Interviewer: What is the target, and where is the site?

Designer: It is the GpW protein from Betaproteobacteria. Our binder, a nanobody, faces a helical surface with small hydrophobic residues among charged ones. All structures and binding effects here come from computation, with nothing measured.

Interviewer: The target sequence is: MSAACTANQLQQARARLQAYLAAEVRILESQEYVIGNGGTARRNRRADLESVQAGIKEVRAEIQRLESLAEPRVAYIRPY

The starting nanobody is: EVQLVESGGGLVQAGGSLRLSCVASGIISEDNPMAWYRQPPGNERDWVATIILRFPFYADSVKGRFTVSRDNAKNTLYLQMNSLEPEDTATYYCWDDYNHIWGQGTLVTVSS

Computed backbone of the complex, before any changes:
């Protein structure tokens, strides 16, 4: 895998992270949960946050992995 | 288990519109984050749009022209592409961000 390919994958993963962070903000700020069914709205907000926060954690781990592959003076040939 | 199959690609004139579909052949959660990527000829794969729950997000290059949506009853992710430009020519791939699965891609060619 070339350094250019890894750099592109890293850029894409960072864009995914920003989308997840924006989704988290949208859930926290959304009036849709309040306006709907009170109990259902509360339950949906919690479930949605948990899903998005799990995605954030996973994308951060992927970014960390890609960063290890993108090091400018990398001596290794295979990704982990 | 889950497999993704894109369709709806083709040849279209600049300024035209096209709708891509991505059908999951297994059961996917309606909460799975899903995305569209594209690979222009001779270039790297680029992010296009992501849908997380009901919230869509877009690359700057397609914002205002493309709309991502999904129909959970049909296990289908859509990409509505409007005001197409020659620079949108690419193979478009569906991605399931929860299962880490790519579709096979569908070719979109935008002519001048």
């Amino acid at each position: 895998m070339s350094a250019a390919c890894t750099a592109n994958q890293l850029q894409q993963a960072r864009a995914r992270l920003q989308a997840y962070l924006a989704a988290e903000v949208r859930i926290l700020e959304s009036q849709e949960y309040v306006i709907g069914n009170g109990g259902t709205a509360r339950r949906n907000r919690r479930a949605d946050l948990e899903s998005v926060q799990a995605g954030i954690k996973e994308v951060r781990a992927e970014i960390q992995r890609l960063e290890s592959l993108a090091e400018p003076r990398v001596a290794y040939i295979r990704p982990y | 288990e889950v497999q993704l199959v894109e369709s709806g690609g083709g040849l279209v004139q600049a300024g035209g519109s096209l709708r891509l579909s991505c059908v999951a052949s297994g059961i996917i959660s309606e909460d799975n984050p899903m995305a569209w990527y594209r690979q222009p000829p001779g270039n790297e794969r680029d992010w296009v749009a992501t849908i997380i729950l009901r919230f869509p997000f877009y690359a700057d290059s397609v914002k205002g022209r493309f709309t991502v949506s999904r129909d959970n009853a049909k296990n289908t992710l859509y990409l509505q592409m409007n005001s197409l430009e020659p620079e949108d020519t690419a193979t478009y791939y569906c991605w399931d961000d929860y299962n880490h699965i790519w579709g096979q891609g569908t070719l979109v060619t935008v002519s001048s």

Numbering runs sequentially along each chain, without an antibody scheme, and mutations are always in the binder. What does p.Asp31Ala with p.Ile52Val do?

Designer: Asp31, in the CDR1 loop, sits near the target's like-charged Asp48, while Ile52 in CDR2 rests against target Ala19, Tyr20 and Ala23. The predicted effect is negative, and no reliable pose emerges. Shortening Ile52 may cost more than removing the repulsion gains. The starting sequence remains the working design.

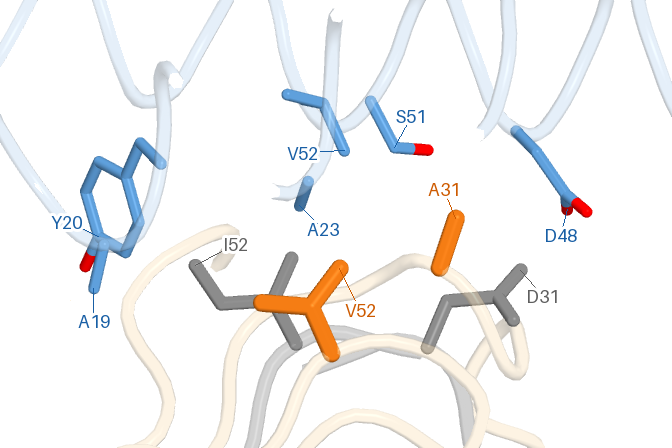
Binder p.Ile52Val and p.Asp31Ala, with old side chains gray, new ones orange, and target residues, including Tyr20 and Asp48, blue. Dashes in these pictures mark polar contacts in a single prediction; the text follows the consensus of the predictions, so the two can differ.

Interviewer: What about p.Leu53His with p.His100Asn?

Designer: Leu53 in CDR2 touches target Ile27 and Asp48, and His100 in CDR3 hydrogen-bonds to target Glu58. The modelled interaction gets much weaker. Without a dependable pose, neither mutation can be singled out.

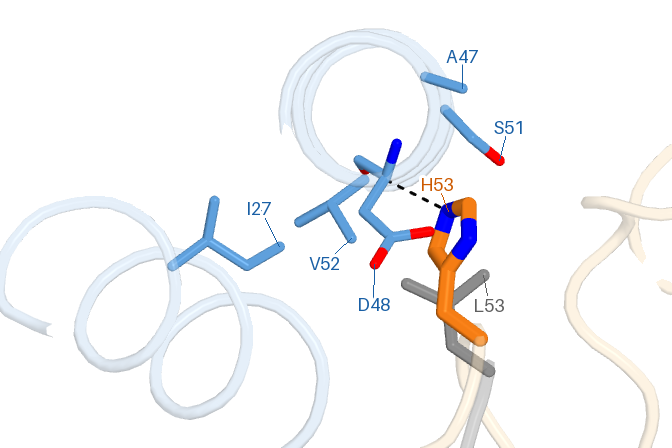
Binder p.Leu53His beside target Ile27 and Asp48.

Interviewer: And p.Asp31Thr with p.Leu53Met?

Designer: Both original residues lie by target Asp48, and replacing them is predicted to impair binding. The new arrangement is uncertain, though flexible methionine may fit less snugly than leucine.

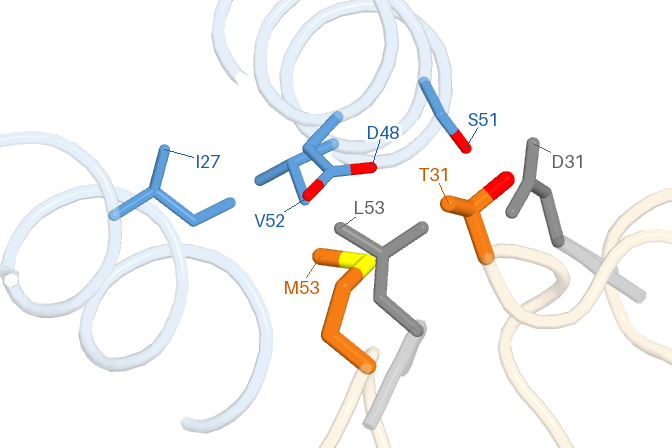
Binder p.Leu53Met and p.Asp31Thr with target Ile27 and Asp48.

Interviewer: Suppose p.Leu53Met comes with p.Arg54Ile?

Designer: Arg54 in CDR2 forms salt bridges with target Glu32 and Asp48 and a hydrogen bond with target Tyr33. The predicted effect is strongly negative. There is no trustworthy pose, but isoleucine's side chain can make none of those bonds, a likely cost.

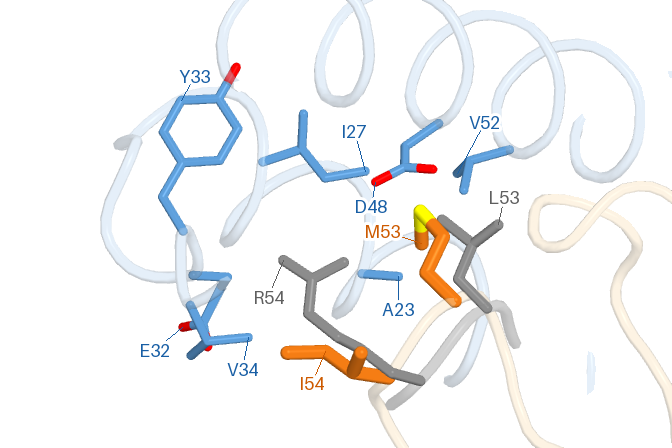
Binder p.Leu53Met and p.Arg54Ile with target Ile27, Glu32, Tyr33 and Asp48.

Interviewer: How do p.Phe55Met and p.Phe57Trp fare?

Designer: In CDR2, Phe55 lies against target Arg26 and Ile27, and Phe57 covers target Ala19, Ala22 and Ala23. The modelled interaction gets weaker, with the placement unresolved. Tryptophan could be too bulky for that alanine patch.

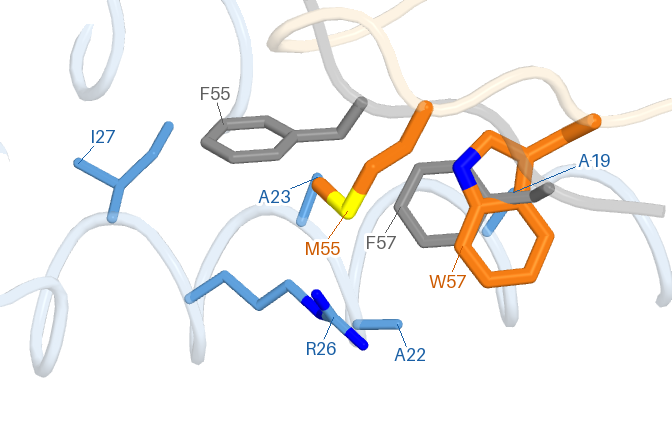
Binder p.Phe57Trp and p.Phe55Met with target Ala19, Ala22, Ala23 and Arg26.

Interviewer: What happens with p.Asp31Asn and p.Asp97Asn?

Designer: Asp31 neighbours target Asp48, while Asp97 in CDR3 makes a salt bridge to target Arg16 and a hydrogen bond to target Tyr20. This step is predicted to impair binding. No clear pose results, but neutralizing Asp97 plausibly sacrifices a useful charge pair.

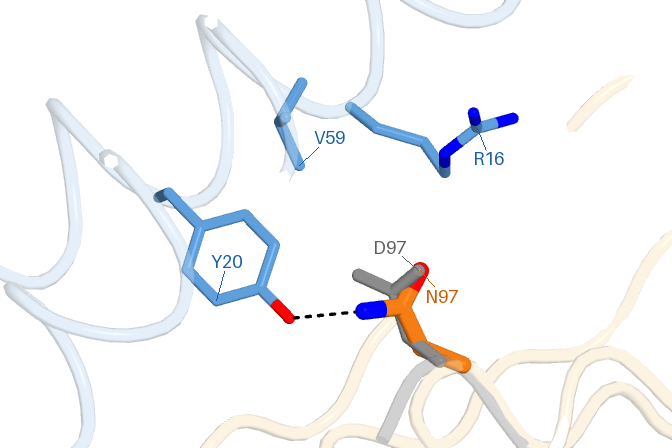
Binder p.Asp97Asn beside target Arg16 and Tyr20.

Interviewer: And p.Phe55Leu with p.His100Met?

Designer: Phe55 contacts target Arg26 and Ile27, and His100 bonds to target Glu58. Here the modelled interaction becomes far weaker, again without a reliable pose. Methionine is a poor partner for a carboxylate, which may contribute.

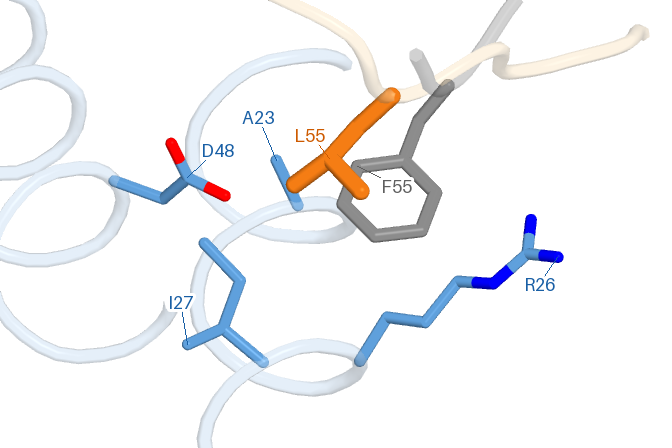
Binder p.Phe55Leu beside target Arg26 and Ile27.

Interviewer: What of p.Pro33Thr with p.His100Lys?

Designer: Pro33 in CDR1 rests on target Tyr20, and His100 has that hydrogen bond to Glu58. The predicted effect is positive, so both mutations enter the working design. Thr33 only grazes Tyr20, while Lys100 forms a salt bridge with Glu58. A full positive charge probably suits that acid better than histidine, asparagine or methionine does, although the lysine's share isn't isolated.

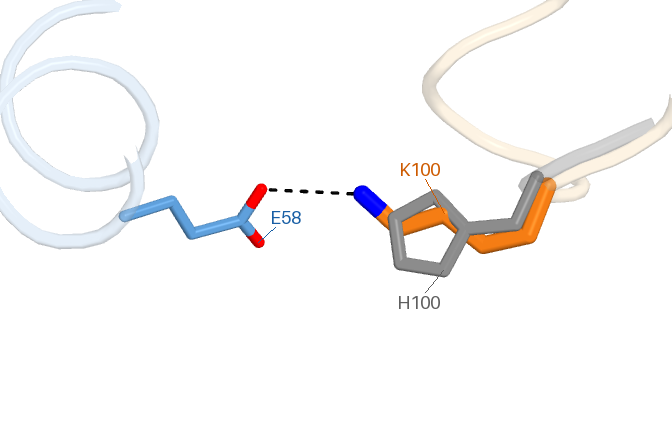
Binder p.His100Lys beside target Glu58, with the old binder laid onto the new pose.

Interviewer: From there, what do p.Phe55Tyr and p.Tyr98Asn do?

Designer: Phe55 now touches target Ala23 and Arg26, while Tyr98 in CDR3 has no consistent contact. Predicted binding is essentially unchanged, and neither mutation is kept. Tyr55 still meets Arg26 and Asn98 remains unengaged, which may explain the indifference.

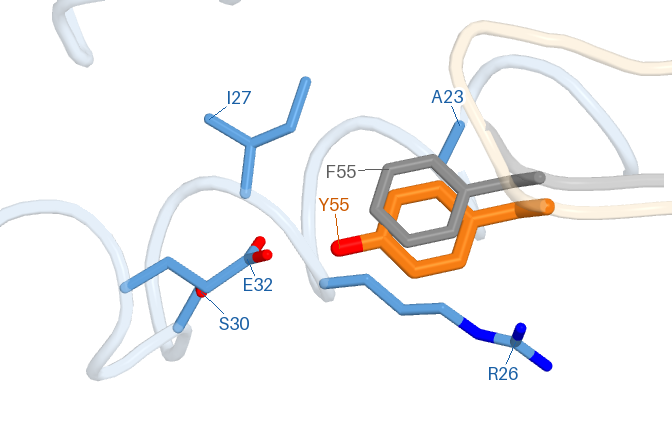
Binder p.Phe55Tyr with target Ala23, Arg26 and Ile27.

Interviewer: How about p.Arg54Thr with p.Phe57Tyr?

Designer: Arg54 bridges target Glu32 and Asp48, though near the target's positive Arg43, and Phe57 covers the alanine patch. The pair is predicted to impair binding severely. Tyr57 keeps the packing and adds a hydrogen bond to the backbone of target Ala23, but Thr54 has no stable contact. The lost salt bridges probably outweigh the added bond.

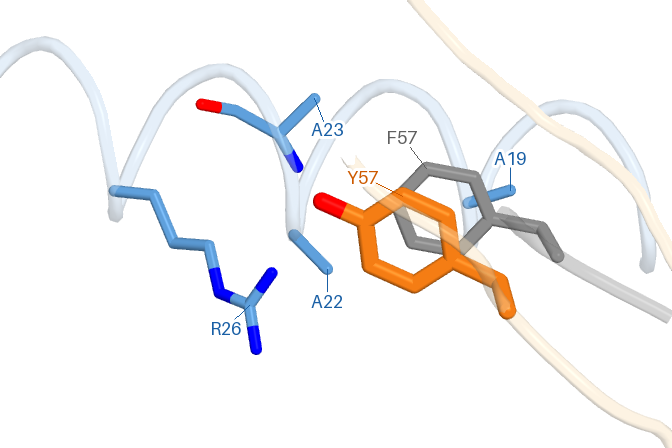
Binder p.Phe57Tyr with target Ala19, Ala22 and Ala23.

Interviewer: And p.Ile52Phe with p.Arg54Tyr?

Designer: Ile52 sits on target Ala19, Tyr20 and Ala23, and Arg54 pairs with the two target acids. The predicted effect is heavily negative, leaving no credible pose. Crowding at 52 and lost charge at 54 are both possible causes.

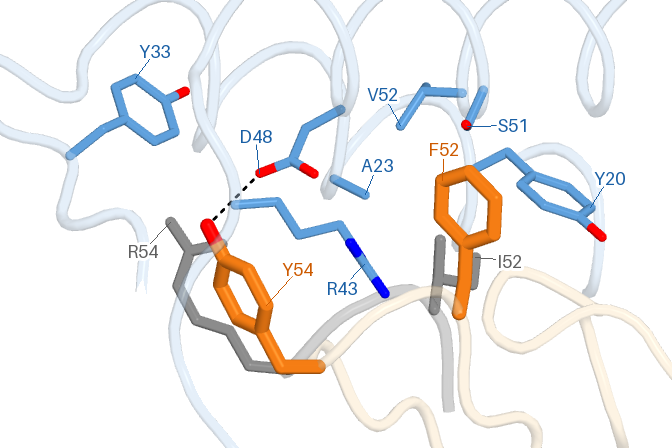
Binder p.Ile52Phe and p.Arg54Tyr with target Tyr20, Ala23, Tyr33 and Asp48.

Interviewer: What follows from p.Thr33Ala with p.Arg54Glu?

Designer: Thr33 brushes target Tyr20, and Arg54 holds its two salt bridges. The modelled interaction gets much weaker. Ala33 settles against Tyr20, but Glu54 finds no lasting partner, presumably because the target's acids repel it.

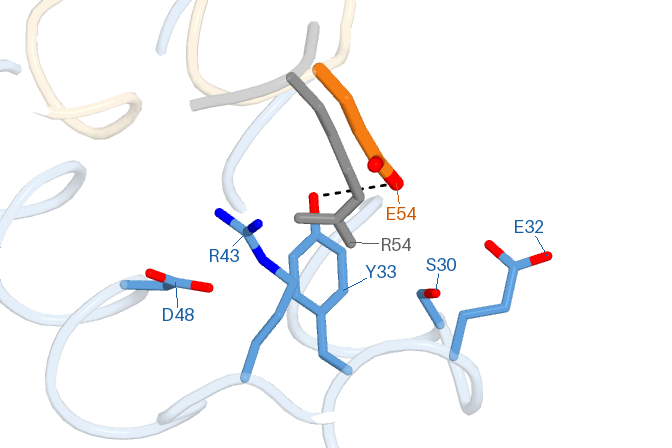
Binder p.Arg54Glu with target Glu32, Arg43 and Asp48.

Interviewer: What about p.Glu30Gln with p.Phe57Ile?

Designer: Glu30 in CDR1 has no persistent contact, and Phe57 spans target Ala19, Ala22 and Ala23. This step is predicted to improve binding greatly, and both mutations join the working design. Gln30 stays unengaged, Ile57 touches Ala19 and Ala22, and the nanobody shifts. Binder Tyr37 now meets target Gln12, binder Thr50 meets target Ala19, and binder Pro56 gains a backbone hydrogen bond to target Arg26.

Binder Asp31 no longer sits close to target Asp48, and two framework contacts, to target Cys5 and Gln12, disappear. Compact isoleucine may let the loop settle better on the helix, but Gln30 could also contribute.

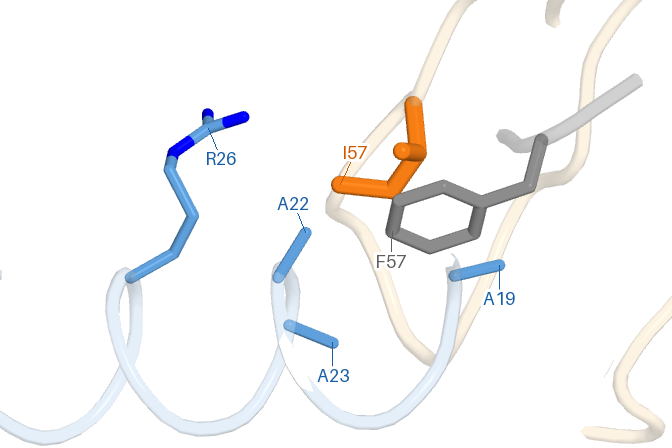
Binder p.Phe57Ile with target Ala19, Ala22, Ala23 and Arg26.

Interviewer: How do p.Ile52Tyr and p.Trp95Lys fare?

Designer: Ile52 still contacts target Ala19, Tyr20 and Ala23, and Trp95 in CDR3 leans on target Gln12. A large negative effect is predicted, with no dependable pose. Tyrosine may crowd the helix, and lysine lacks tryptophan's broad packing face.

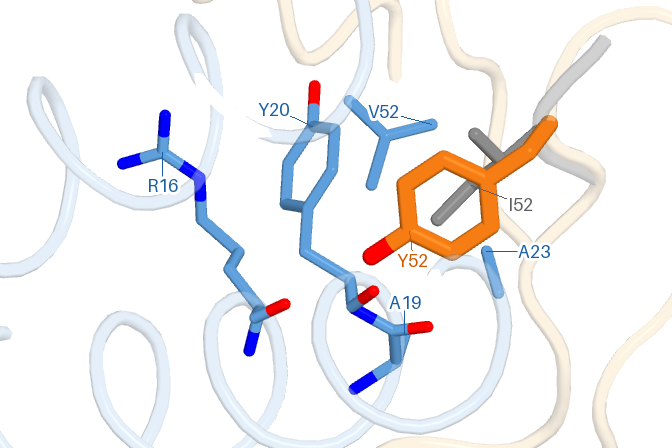
Binder p.Ile52Tyr with target Ala19, Tyr20 and Ala23, the variant laid onto the earlier design's pose.

Interviewer: And p.Thr50Leu with p.Phe55Tyr?

Designer: Thr50 in CDR2 touches target Ala19, and Phe55 lies against target Arg26 and Ile27. The modelled interaction gets far weaker. Those contacts persist, Tyr55 adds a hydrogen bond to target Tyr33, and binder Trp47 reaches Ala19. However, binder Trp95 and Asp97 lose their packing against target Gln12 and Tyr20, respectively. Since Tyr55 appears in an earlier neutral step, leucine's bulk is the likelier cause, though the surrounding sequence differs.

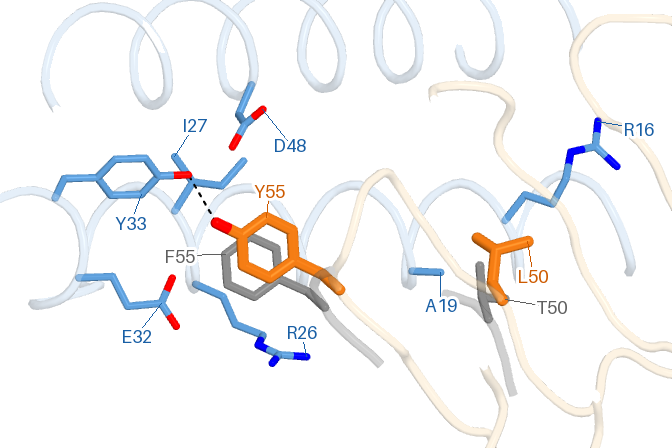
Binder p.Phe55Tyr and p.Thr50Leu with target Ala19, Arg26, Ile27 and Tyr33.

Interviewer: What does p.Ile52Leu with p.Arg54Glu do?

Designer: Ile52 has its same three partners, while Arg54 bonds to target Glu32, Asp48 and Tyr33. The mutations are predicted to impair binding sharply. The pose moves, Leu52 meets target Tyr20, Ser51 and Val52, and Glu54 holds nothing steadily. Binder Trp47 and Thr50 gain contacts as Thr33 and Tyr37 lose theirs. Charge reversal is again a likely contributor.

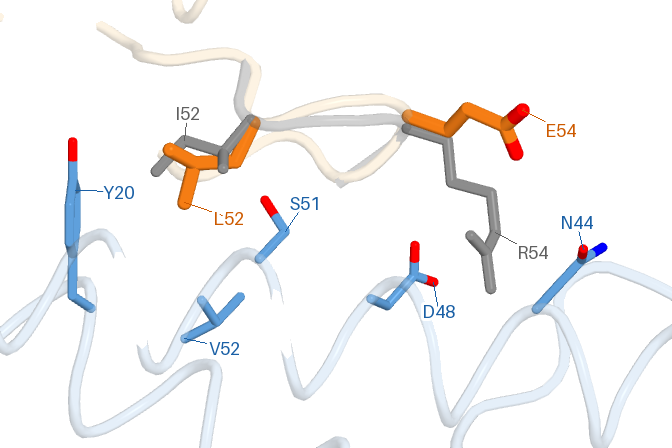
Binder p.Ile52Leu and p.Arg54Glu with target Tyr20, Asp48, Ser51 and Val52, the old binder laid onto the new pose.

Interviewer: Which design comes out best overall?

Designer: The one carrying p.Glu30Gln, p.Pro33Thr, p.Phe57Ile and p.His100Lys. Its modelled interaction is much stronger than the starting one, with moderate confidence in the interface.

Its sequence is: EVQLVESGGGLVQAGGSLRLSCVASGIISQDNTMAWYRQPPGNERDWVATIILRFPIYADSVKGRFTVSRDNAKNTLYLQMNSLEPEDTATYYCWDDYNKIWGQGTLVTVSS

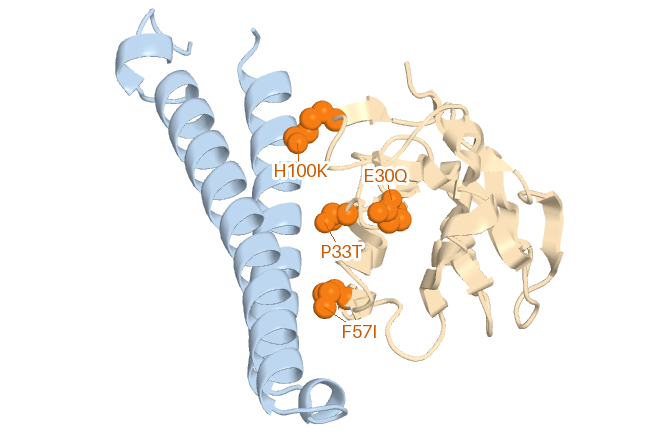
The final complex, with the target pale blue, the binder pale orange and side chains that differ from the start as orange spheres.

Interviewer: So what does this target want from a binder?

Designer: The mutations come in pairs, so preferences at single positions are inferences. The predictions favor complementary charges: binder Arg54 for target Glu32 and Asp48, binder Lys100 for target Glu58, and binder Asp97 for target Arg16.

Over the target's alanine patch, they favor compact side chains, with isoleucine at binder positions 52 and 57 and threonine at 50. Around these, binder Leu53 and Phe55 supply packing, binder Thr33 hydrogen-bonds to target Tyr20, and binder aromatics including Trp95 meet target Gln12.

They argue against losing the positive charge at 54, placing asparagine or methionine at 100, and adding bulk at 50, 52 or 57, even where a change brings an extra hydrogen bond.